The target was the thiosulfate sulfurtransferase GlpE.

Target sequence: MIRKQEITTFEFPEGAVIWDVRDTKAYTEAHVKGAVNRPIAEITSDSLTQVAADQPIYILCGGGSKAPRAAELLDGFDASREYVVLMGGTRAARDAGLPLEQGA

Starting nanobody (VHH), numbered sequentially along the chain: QVQLQESGGGLVQPGGSLRLSCAASGSISSLLGIGWYRQAPGKQREQVATIYKSGLIDYADSVKGRFTISRDNAKNTVYLQMNSLKPEDTAVYYCNAFWISPSLRLDESWGQGTQVTVSS

The predicted pose of the binder on its target:
């Protein structure tokens, strides 16, 4: 199941699984606090094996098409999971003053 | 492998309309989405509209309310209806499809591009 949510309304629940699907260079320069880098070019069916089946996966990018594409790819691997595209991505998070980090 | 055939570009006056078509063929059962991107001279290629396998639709903010993407599943064809065209819509428009490859990775195909020119 895939749904959308504006990143500016996301409350960052404790323990949330948050994937930034941009390439590693972009992630390292600045990323939303709590996001883990999972570049879309590196996503395979094995990417899901380390996430508990009942955990929603929140997916973001820079604000373009990478996050919804990643969600469709992952849903193709396991349609029983919940995927949430965080609309607006890193650009909207920056513009709204949400916490960003640098580095791995 | 998915092959794409675009058509429908041209020259139109501001306020006019055009309809782009993109017919998909090949490994179409593995499609995850089809959409339109555009590239103006000196600018980066940007998403215009995409219709996903899940039924989700994305539009660029600059085209919302003016452009409509639709799909004819019987013909495996995606359309972009472009109304109220502006000079800033002038670009080469590319059809893009993405799918799950046999290696279970994301893959994509691009059309050759079709020119849309909005000028008085």
């Amino acid at each position: 199941m895939i749904r959308k949510q504006e990143i500016t309304t996301f409350e960052f629940p404790e323990g949330a699984v948050i994937w930034d699907v941009r390439d590693t260079k972009a992630y390292t320069e600045a990323h939303v606090k709590g996001a883990v880098n999972r570049p879309i070019a590196e996503i395979t069916s094995d990417s899901l094996t380390q996430v508990a089946a009942d955990q929603p996966i929140y997916i973001l990018c820079g604000g373009g098409s990478k996050a919804p594409r990643a969600a469709e790819l992952l849903d193709g691997f396991d349609a029983s999971r919940e995927y949430v595209v965080l609309m607006g991505g890193t650009r909207a998070a920056r513009d709204a003053g949400l916490p960003l980090e640098q580095g791995a | 492998q998915v092959q794409l055939q675009e058509s429908g570009g041209g020259l139109v006056q501001p306020g006019g309309s055009l309809r782009l078509s993109c017919a998909a063929s090949g490994s179409i059962s593995s499609l995850l989405g089809i959409g339109w991107y555009r590239q103006a001279p000196g600018k980066q290629r940007e998403q215009v509209a995409t219709i996903y396998k899940s039924g989700l639709i994305d539009y660029a903010d600059s085209v919302k309310g003016r452009f409509t993407i639709s799909r004819d599943n019987a013909k495996n064809t995606v359309y972009l209806q472009m109304n109220s065209l502006k000079p800033e819509d002038t670009a080469v428009y590319y059809c893009n499809a993405f799918w799950i490859s046999p290696s279970l990775r994301l893959d994509e195909s691009w059309g050759q591009g079709t020119q849309v020119t909005v000028s008085s």

All structures and outcomes here were computed, and none was confirmed by experiment.

In the first round, the binder carrying Tyr52Leu/Leu106Ile formed a complex predicted to be less stable than that of the starting design, which remained the template. In CDR2, Leu52 kept the tyrosine's contacts with the target's Pro68 and Glu72. In CDR3, Ile106 still lay against the target's Ile40 and Leu73 and also reached Arg69. Elsewhere, the binder's Tyr37 lost its hydrogen bond to target Ser65, and its Asp58 lost a salt bridge to target Lys4. Neither substitution could be blamed individually.

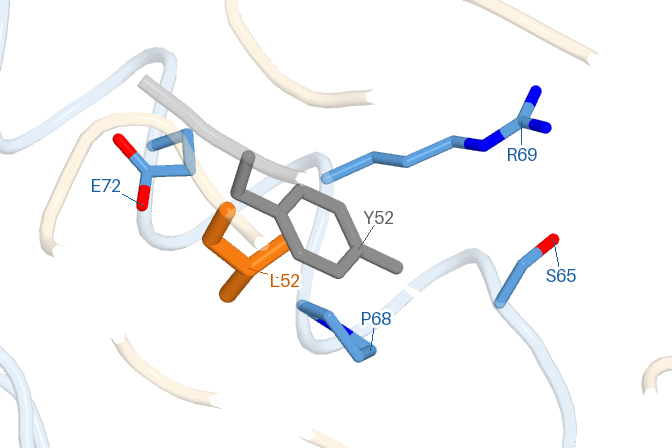
Tyr52Leu beside target Ser65, Pro68, Arg69 and Glu72, with the old side chain in gray, the new one in orange and the target's residues in blue. Each close-up shows one of several predicted models, with close polar atoms joined by dashes; the discussion ignores those that don't recur across predictions.

Introduced together, Leu32Ser/Ser54Asn gave a much lower predicted affinity, and the template stayed. Leu32 in CDR1 had rested on the target's Glu72 and Leu73, while Ser54 in CDR2 had hydrogen-bonded to Glu72 through both backbone and side chain. The variant could not be placed reliably on the target, perhaps because both holds on that glutamate were disturbed at once.

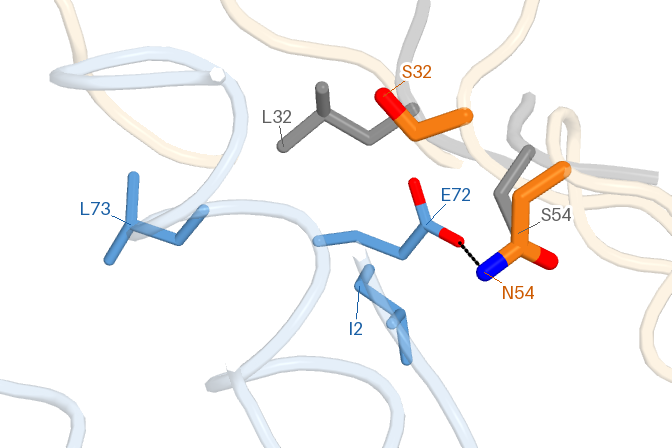
Leu32Ser and Ser54Asn, shown with target Ile2, Glu72 and Leu73.

The Leu32Arg variant showed improved binding in the model and became the template. Arginine gave up the contact with target Leu73 but still lay along Glu72, and it formed salt bridges with both Glu72 and Asp75. These acids sit about a turn apart on a target helix, so a long, positively charged side chain probably suited the spot better than a purely hydrophobic one. The binder's Leu104 also gained a contact with target Phe77, although the salt bridge from binder Asp58 to target Lys4 disappeared.

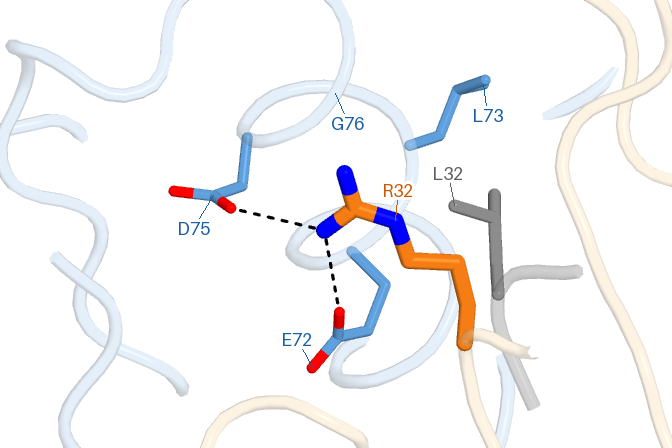
Leu32Arg with target Glu72, Leu73, Asp75 and Gly76.

With Arg32Tyr/Leu106Tyr installed, the nanobody was expected to be a far inferior binder, and Arg32 and Leu106 were retained. Tyr32 touched the target's Glu72 and Leu73 but could not replace the salt bridges. Tyr106 kept target Ile40 and Leu73, reached Ala41 and hydrogen-bonded to Arg69. The pose shifted, drawing the binder's Tyr52 off target Pro68. The lost charge pairing and the extra bulk in CDR3 may both have contributed.

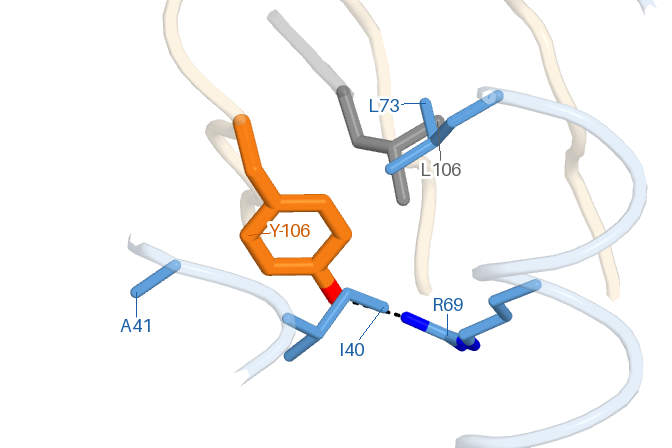
Leu106Tyr with target Ile40, Ala41, Arg69 and Leu73.

The next round tried Lys53Arg, which was predicted to bind about as well as the template and was not carried forward. Both side chains at this CDR2 position only grazed the target's Glu72, so exchanging one positive residue for another apparently left the interface much as it was.

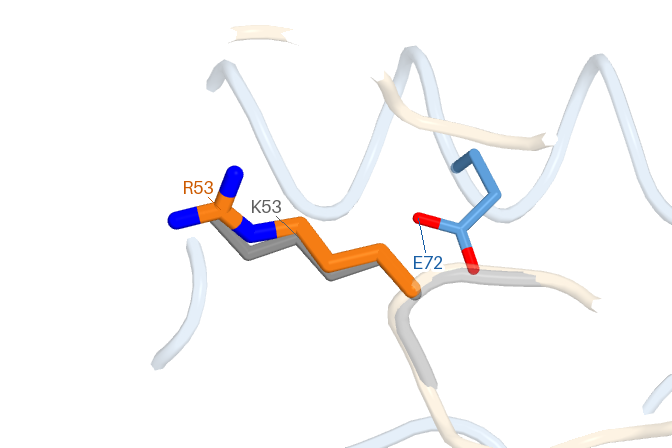
Lys53Arg near target Glu72.

Carrying Phe98Glu, the modelled complex appeared much less stable than the template's, so the phenylalanine stayed. This CDR3 residue had lain against the target's Arg69 and Glu72. Glutamate formed a salt bridge with Arg69 but lost Glu72. Meanwhile, the binder's Tyr37 and Asn96 lost their hydrogen bonds to Arg69, and Tyr37 also let go of target Ser65. The new ion pair seems to have come at the expense of the polar network already around that arginine.

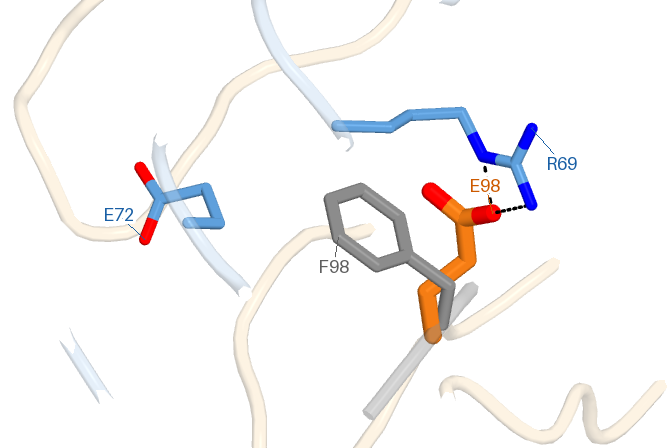
Phe98Glu with target Arg69 and Glu72.

Introducing Leu56Phe/Phe98Gly severely compromised the predicted affinity, and neither substitution was kept. Leu56 in CDR2 had sat against Lys4 and Val85 on the target's strands, and Phe98 against its helical Arg69 and Glu72. No dependable pose emerged for the variant. Crowding at the strands, an empty space over the helix or a more flexible CDR3 could each have played a part.

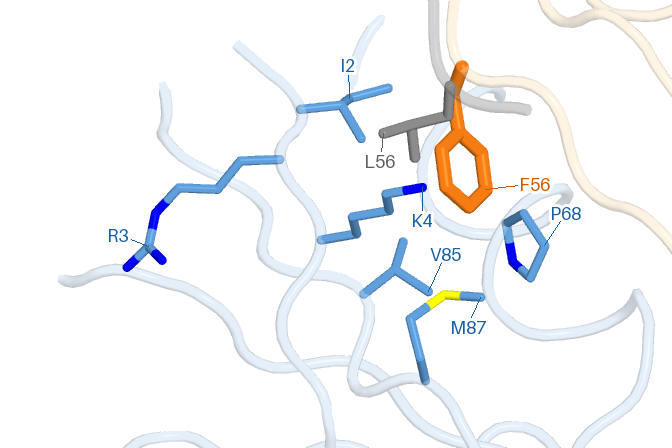
Leu56Phe with target Ile2, Arg3, Lys4, Pro68, Val85 and Met87.

The Phe98Thr variant showed reduced binding in the prediction, leaving the template unchanged. Threonine still touched the target's Arg69 but no longer reached Glu72. Further along CDR3, Leu104 came away from target Phe77 and Leu106 from target Ile40. A small neutral side chain probably offered too little in return for the ring's broad surface.

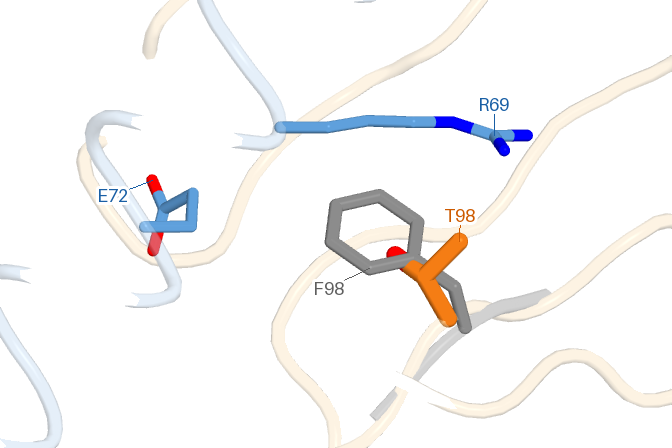
Phe98Thr with target Arg69 and Glu72.

With Tyr52His/Ser54Tyr in place, the design was predicted to be a much poorer binder and was set aside. His52 preserved the contacts with the target's Pro68 and Glu72 and added a hydrogen bond to Glu72. Tyr54, however, lost the serine's hydrogen bonds to Glu72 and its contact with target Ile2, and merely brushed Asp75. That suggested a close-fitting site for a small polar residue at position 54, though the histidine may have shared responsibility.

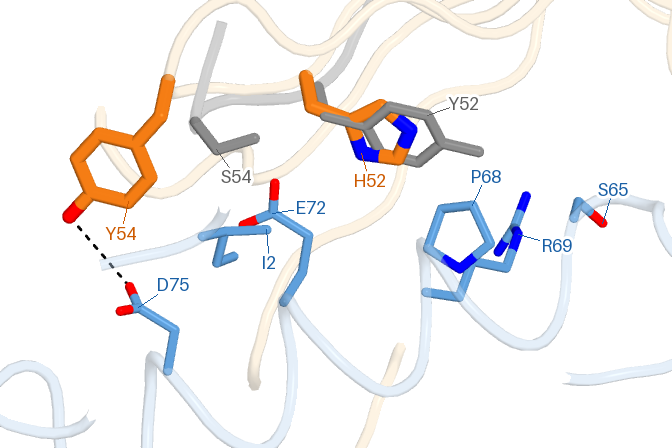
Tyr52His and Ser54Tyr with target Ile2, Ser65, Pro68, Arg69, Glu72 and Asp75.

Then came Leu56Ile/Asp58Leu, which was predicted to bind the target better and became the new template, with Arg32 retained. Ile56 kept the target's Lys4 and Val85 and extended the contact to Met87. Asp58 had been making only marginal contacts, whereas Leu58 settled against target Gly64 and Ser65, where a loop enters the helix. The binder's Tyr52 also reached target Arg69, and the backbone of its Lys53 hydrogen-bonded to Glu72, although binder Tyr37 and Asn96 lost their hydrogen bonds to Arg69. Closer nonpolar packing along CDR2 was the likely benefit, but the credit belonged to the pair.

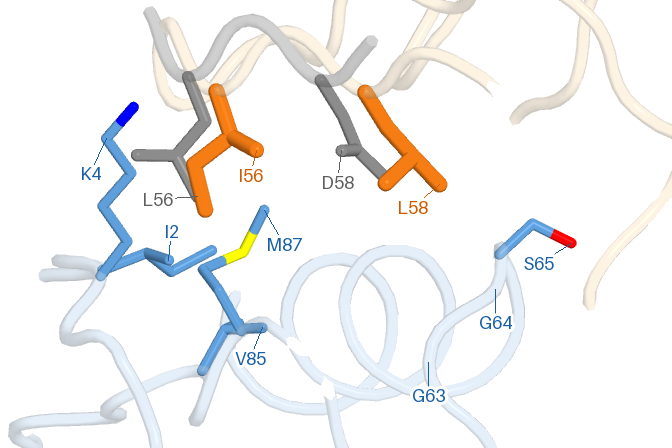
Leu56Ile and Asp58Leu with target Lys4, Gly63, Gly64, Ser65, Val85 and Met87.

With the binder carrying Tyr52Ser, the computed complex was far less stable, and the tyrosine was kept. Its ring had spanned the target's Pro68, Arg69 and Glu72, while serine found no lasting contact. The pose shifted, and the binder's Leu106 left target Ile40. Since serine also has a hydroxyl, the result pointed to the reach and surface of the ring as what held CDR2 against the helix.

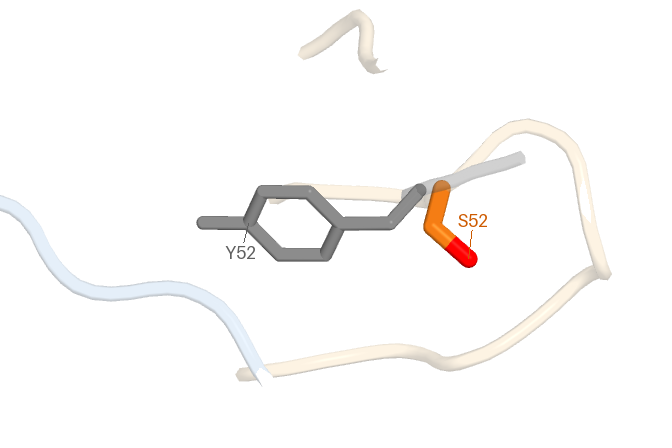
Tyr52Ser, with the old binder laid onto the new pose and no target residue close enough to be drawn.

Introduced into the template, Lys53His/Leu106Val lowered the expected affinity and was not adopted. His53 kept the backbone hydrogen bond to the target's Glu72 and added side-chain hydrogen bonding and packing there. The shorter Val106 held on to target Leu73 but lost Ile40, and the binder's Ile100 slipped off target Gly76. Thinner hydrophobic coverage by CDR3 was a plausible cause, though a cost from the histidine could not be excluded.

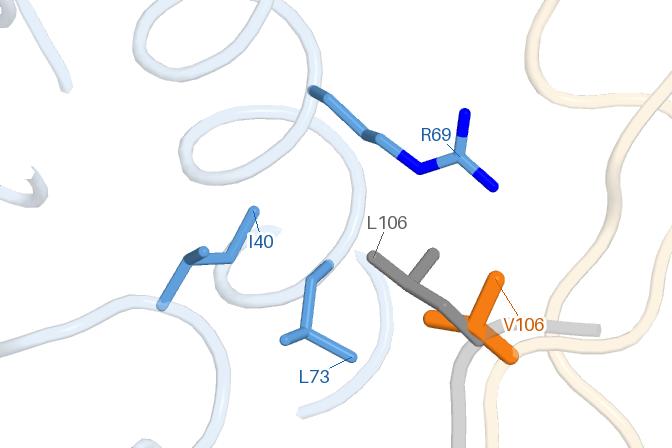
Leu106Val with target Ile40, Arg69 and Leu73.

The Arg32Gly/Tyr52Arg variant showed greatly reduced predicted binding, and the template stood. The model could not settle on a pose. Glycine removed the side chain that had paired with the target's Glu72 and Asp75, while arginine replaced the ring over Pro68 and brought a positive charge near target Arg69. Either change might have been enough to unseat the binder.

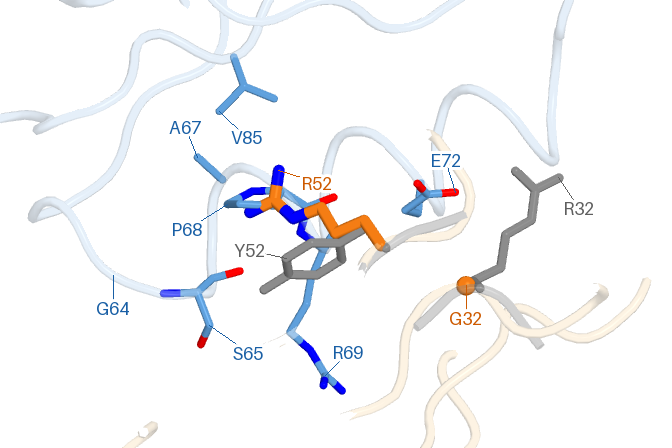
Arg32Gly/Tyr52Arg laid onto the earlier design's pose, with target Gly64, Ser65, Pro68, Arg69, Glu72 and Val85.

With Leu106Glu installed, the nanobody was modelled as an inferior binder, so the leucine remained. Glutamate formed a salt bridge with the target's Arg69 and still touched Leu73, but it lost Ile40. The binder's Ile56 also lost target Met87. A charged group was probably a poor match for this hydrophobic patch, and the binder's Glu108 had already been supplying Arg69 with an acidic partner.

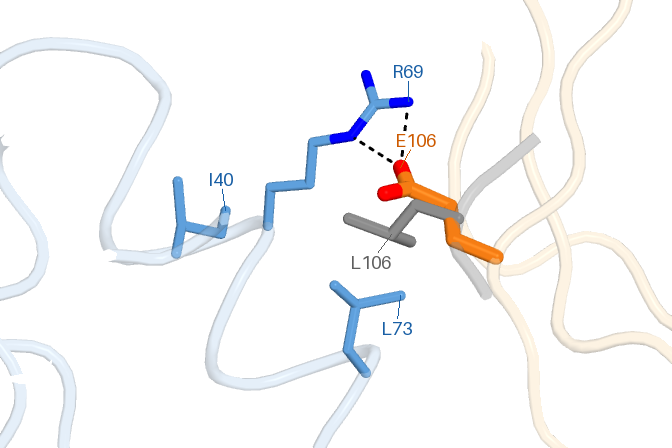
Leu106Glu with target Ile40, Arg69 and Leu73.

As for Leu58Tyr, it was predicted to bind worse than the template and was dropped. Tyrosine lay against the target's Gly64 and Ser65 just as leucine had, so the contacts did not explain the decline.

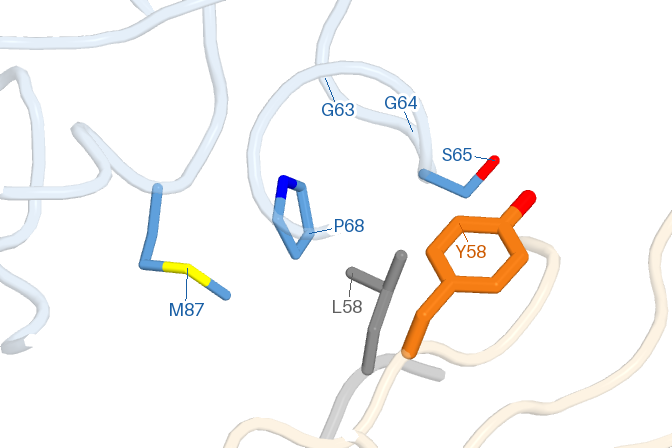
Leu58Tyr with target Gly63, Gly64, Ser65, Pro68 and Met87.

Carrying Phe98Asp, the complex appeared about as stable in the model as that of the template, which stayed in place. Aspartate lost the target's Glu72 but made a salt bridge with Arg69, while the binder's Glu108 gave up its own. CDR3 also lost contact with target Ile40 and Gly76. The new ion pair may have offset these losses. The contrast with Phe98Glu could reflect the shorter side chain or the different template, in which binder Tyr37 and Asn96 no longer had hydrogen bonds to Arg69 to lose.

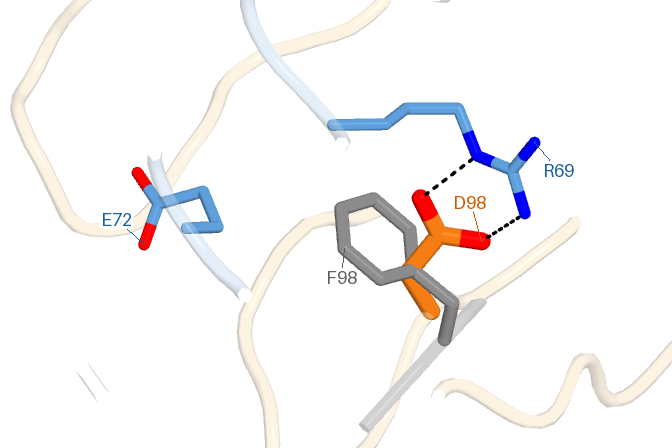
Phe98Asp with target Arg69 and Glu72.

Introduced on its own, Tyr52Arg sharply reduced the predicted affinity and was not retained. The binder took up a different pose, in which Arg52 formed a salt bridge with the target's Glu101 and hydrogen-bonded to the backbone of target Gln102 and Ala104, at the C-terminus. Even with the binder's Arg32 present, arginine seemed unable to stand in for the ring on the helix, and its new polar contacts did not compensate.

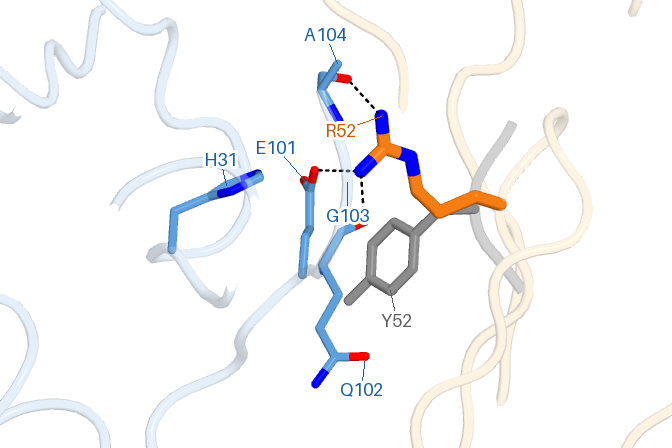
Tyr52Arg, with the old binder laid onto the new pose, beside target His31, Glu101, Gln102, Gly103 and Ala104.

The Leu58Phe/Glu108Leu variant showed much weaker computed binding, and the template was kept. Phe58 touched the target's Gly64 but not Ser65, and Leu108 in CDR3 only skimmed target Arg69, where the glutamate had made a salt bridge. The binder's Tyr37 regained its hydrogen bond to Arg69, but its Tyr52 lost that residue and its Lys53 lost the backbone bond to target Glu72. A second aromatic at position 58 and an arginine left without an acidic partner were both plausible liabilities.

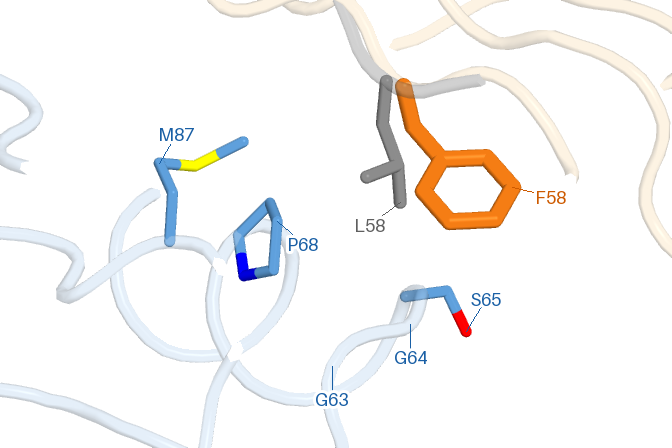
Leu58Phe with target Gly63, Gly64, Ser65, Pro68 and Met87.

The best design overall carried Leu32Arg/Leu56Ile/Asp58Leu. It was predicted to bind far better than the starting nanobody, and its interface was modelled with confidence.

Final sequence: QVQLQESGGGLVQPGGSLRLSCAASGSISSLRGIGWYRQAPGKQREQVATIYKSGIILYADSVKGRFTISRDNAKNTVYLQMNSLKPEDTAVYYCNAFWISPSLRLDESWGQGTQVTVSS

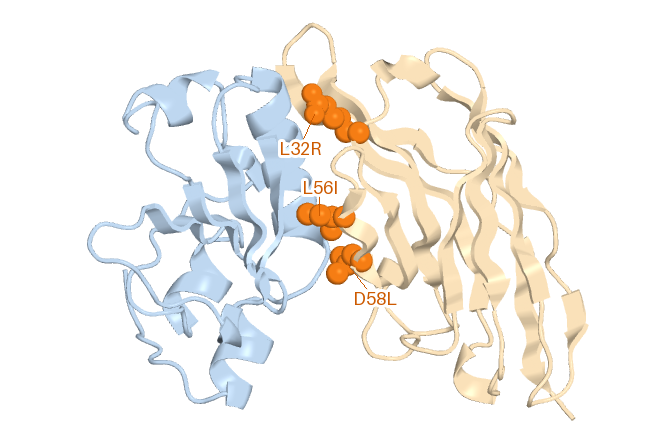
The whole final complex, with the target in pale blue, the binder in pale orange and the side chains that differ from the start as orange spheres.

Taken together, the predictions favored a binder centered on the target helix bearing Pro68, Arg69, Glu72 and Asp75. That surface was best served by arginine at binder position 32 to pair with the two acids, tyrosine at 52 to lie across the helix, and a small hydrogen-bonding serine at 54 beside Glu72. Phenylalanine at binder position 98 covered target Arg69 and Glu72, with aspartate an even alternative on the later template, and glutamate at 108 gave Arg69 a countercharge. Binder position 53 accepted lysine or arginine.

On either side, the predictions favored aliphatic side chains. The binder's Ile56 and Leu58, adopted as a pair, covered the target's Lys4, Val85, Met87, Gly64 and Ser65. Its Leu106 bridged target Ile40 and Leu73, with binder Ile100 and Leu104 extending the contact to target Gly76 and Phe77.

The models disfavored serine or arginine at binder position 52, glutamate or threonine at 98, tyrosine at 58 and glutamate at 106. Larger residues at 54, phenylalanine at 56 or 58, other replacements at 32, 52 or 106, and loss of the acid at 108 also fared poorly, but only in combinations, so those cautions were less certain. A new salt bridge was no guarantee of better predicted binding: it helped at the target's Glu72 and Asp75, while none of the acids introduced opposite Arg69 improved on the hydrophobic residue it replaced.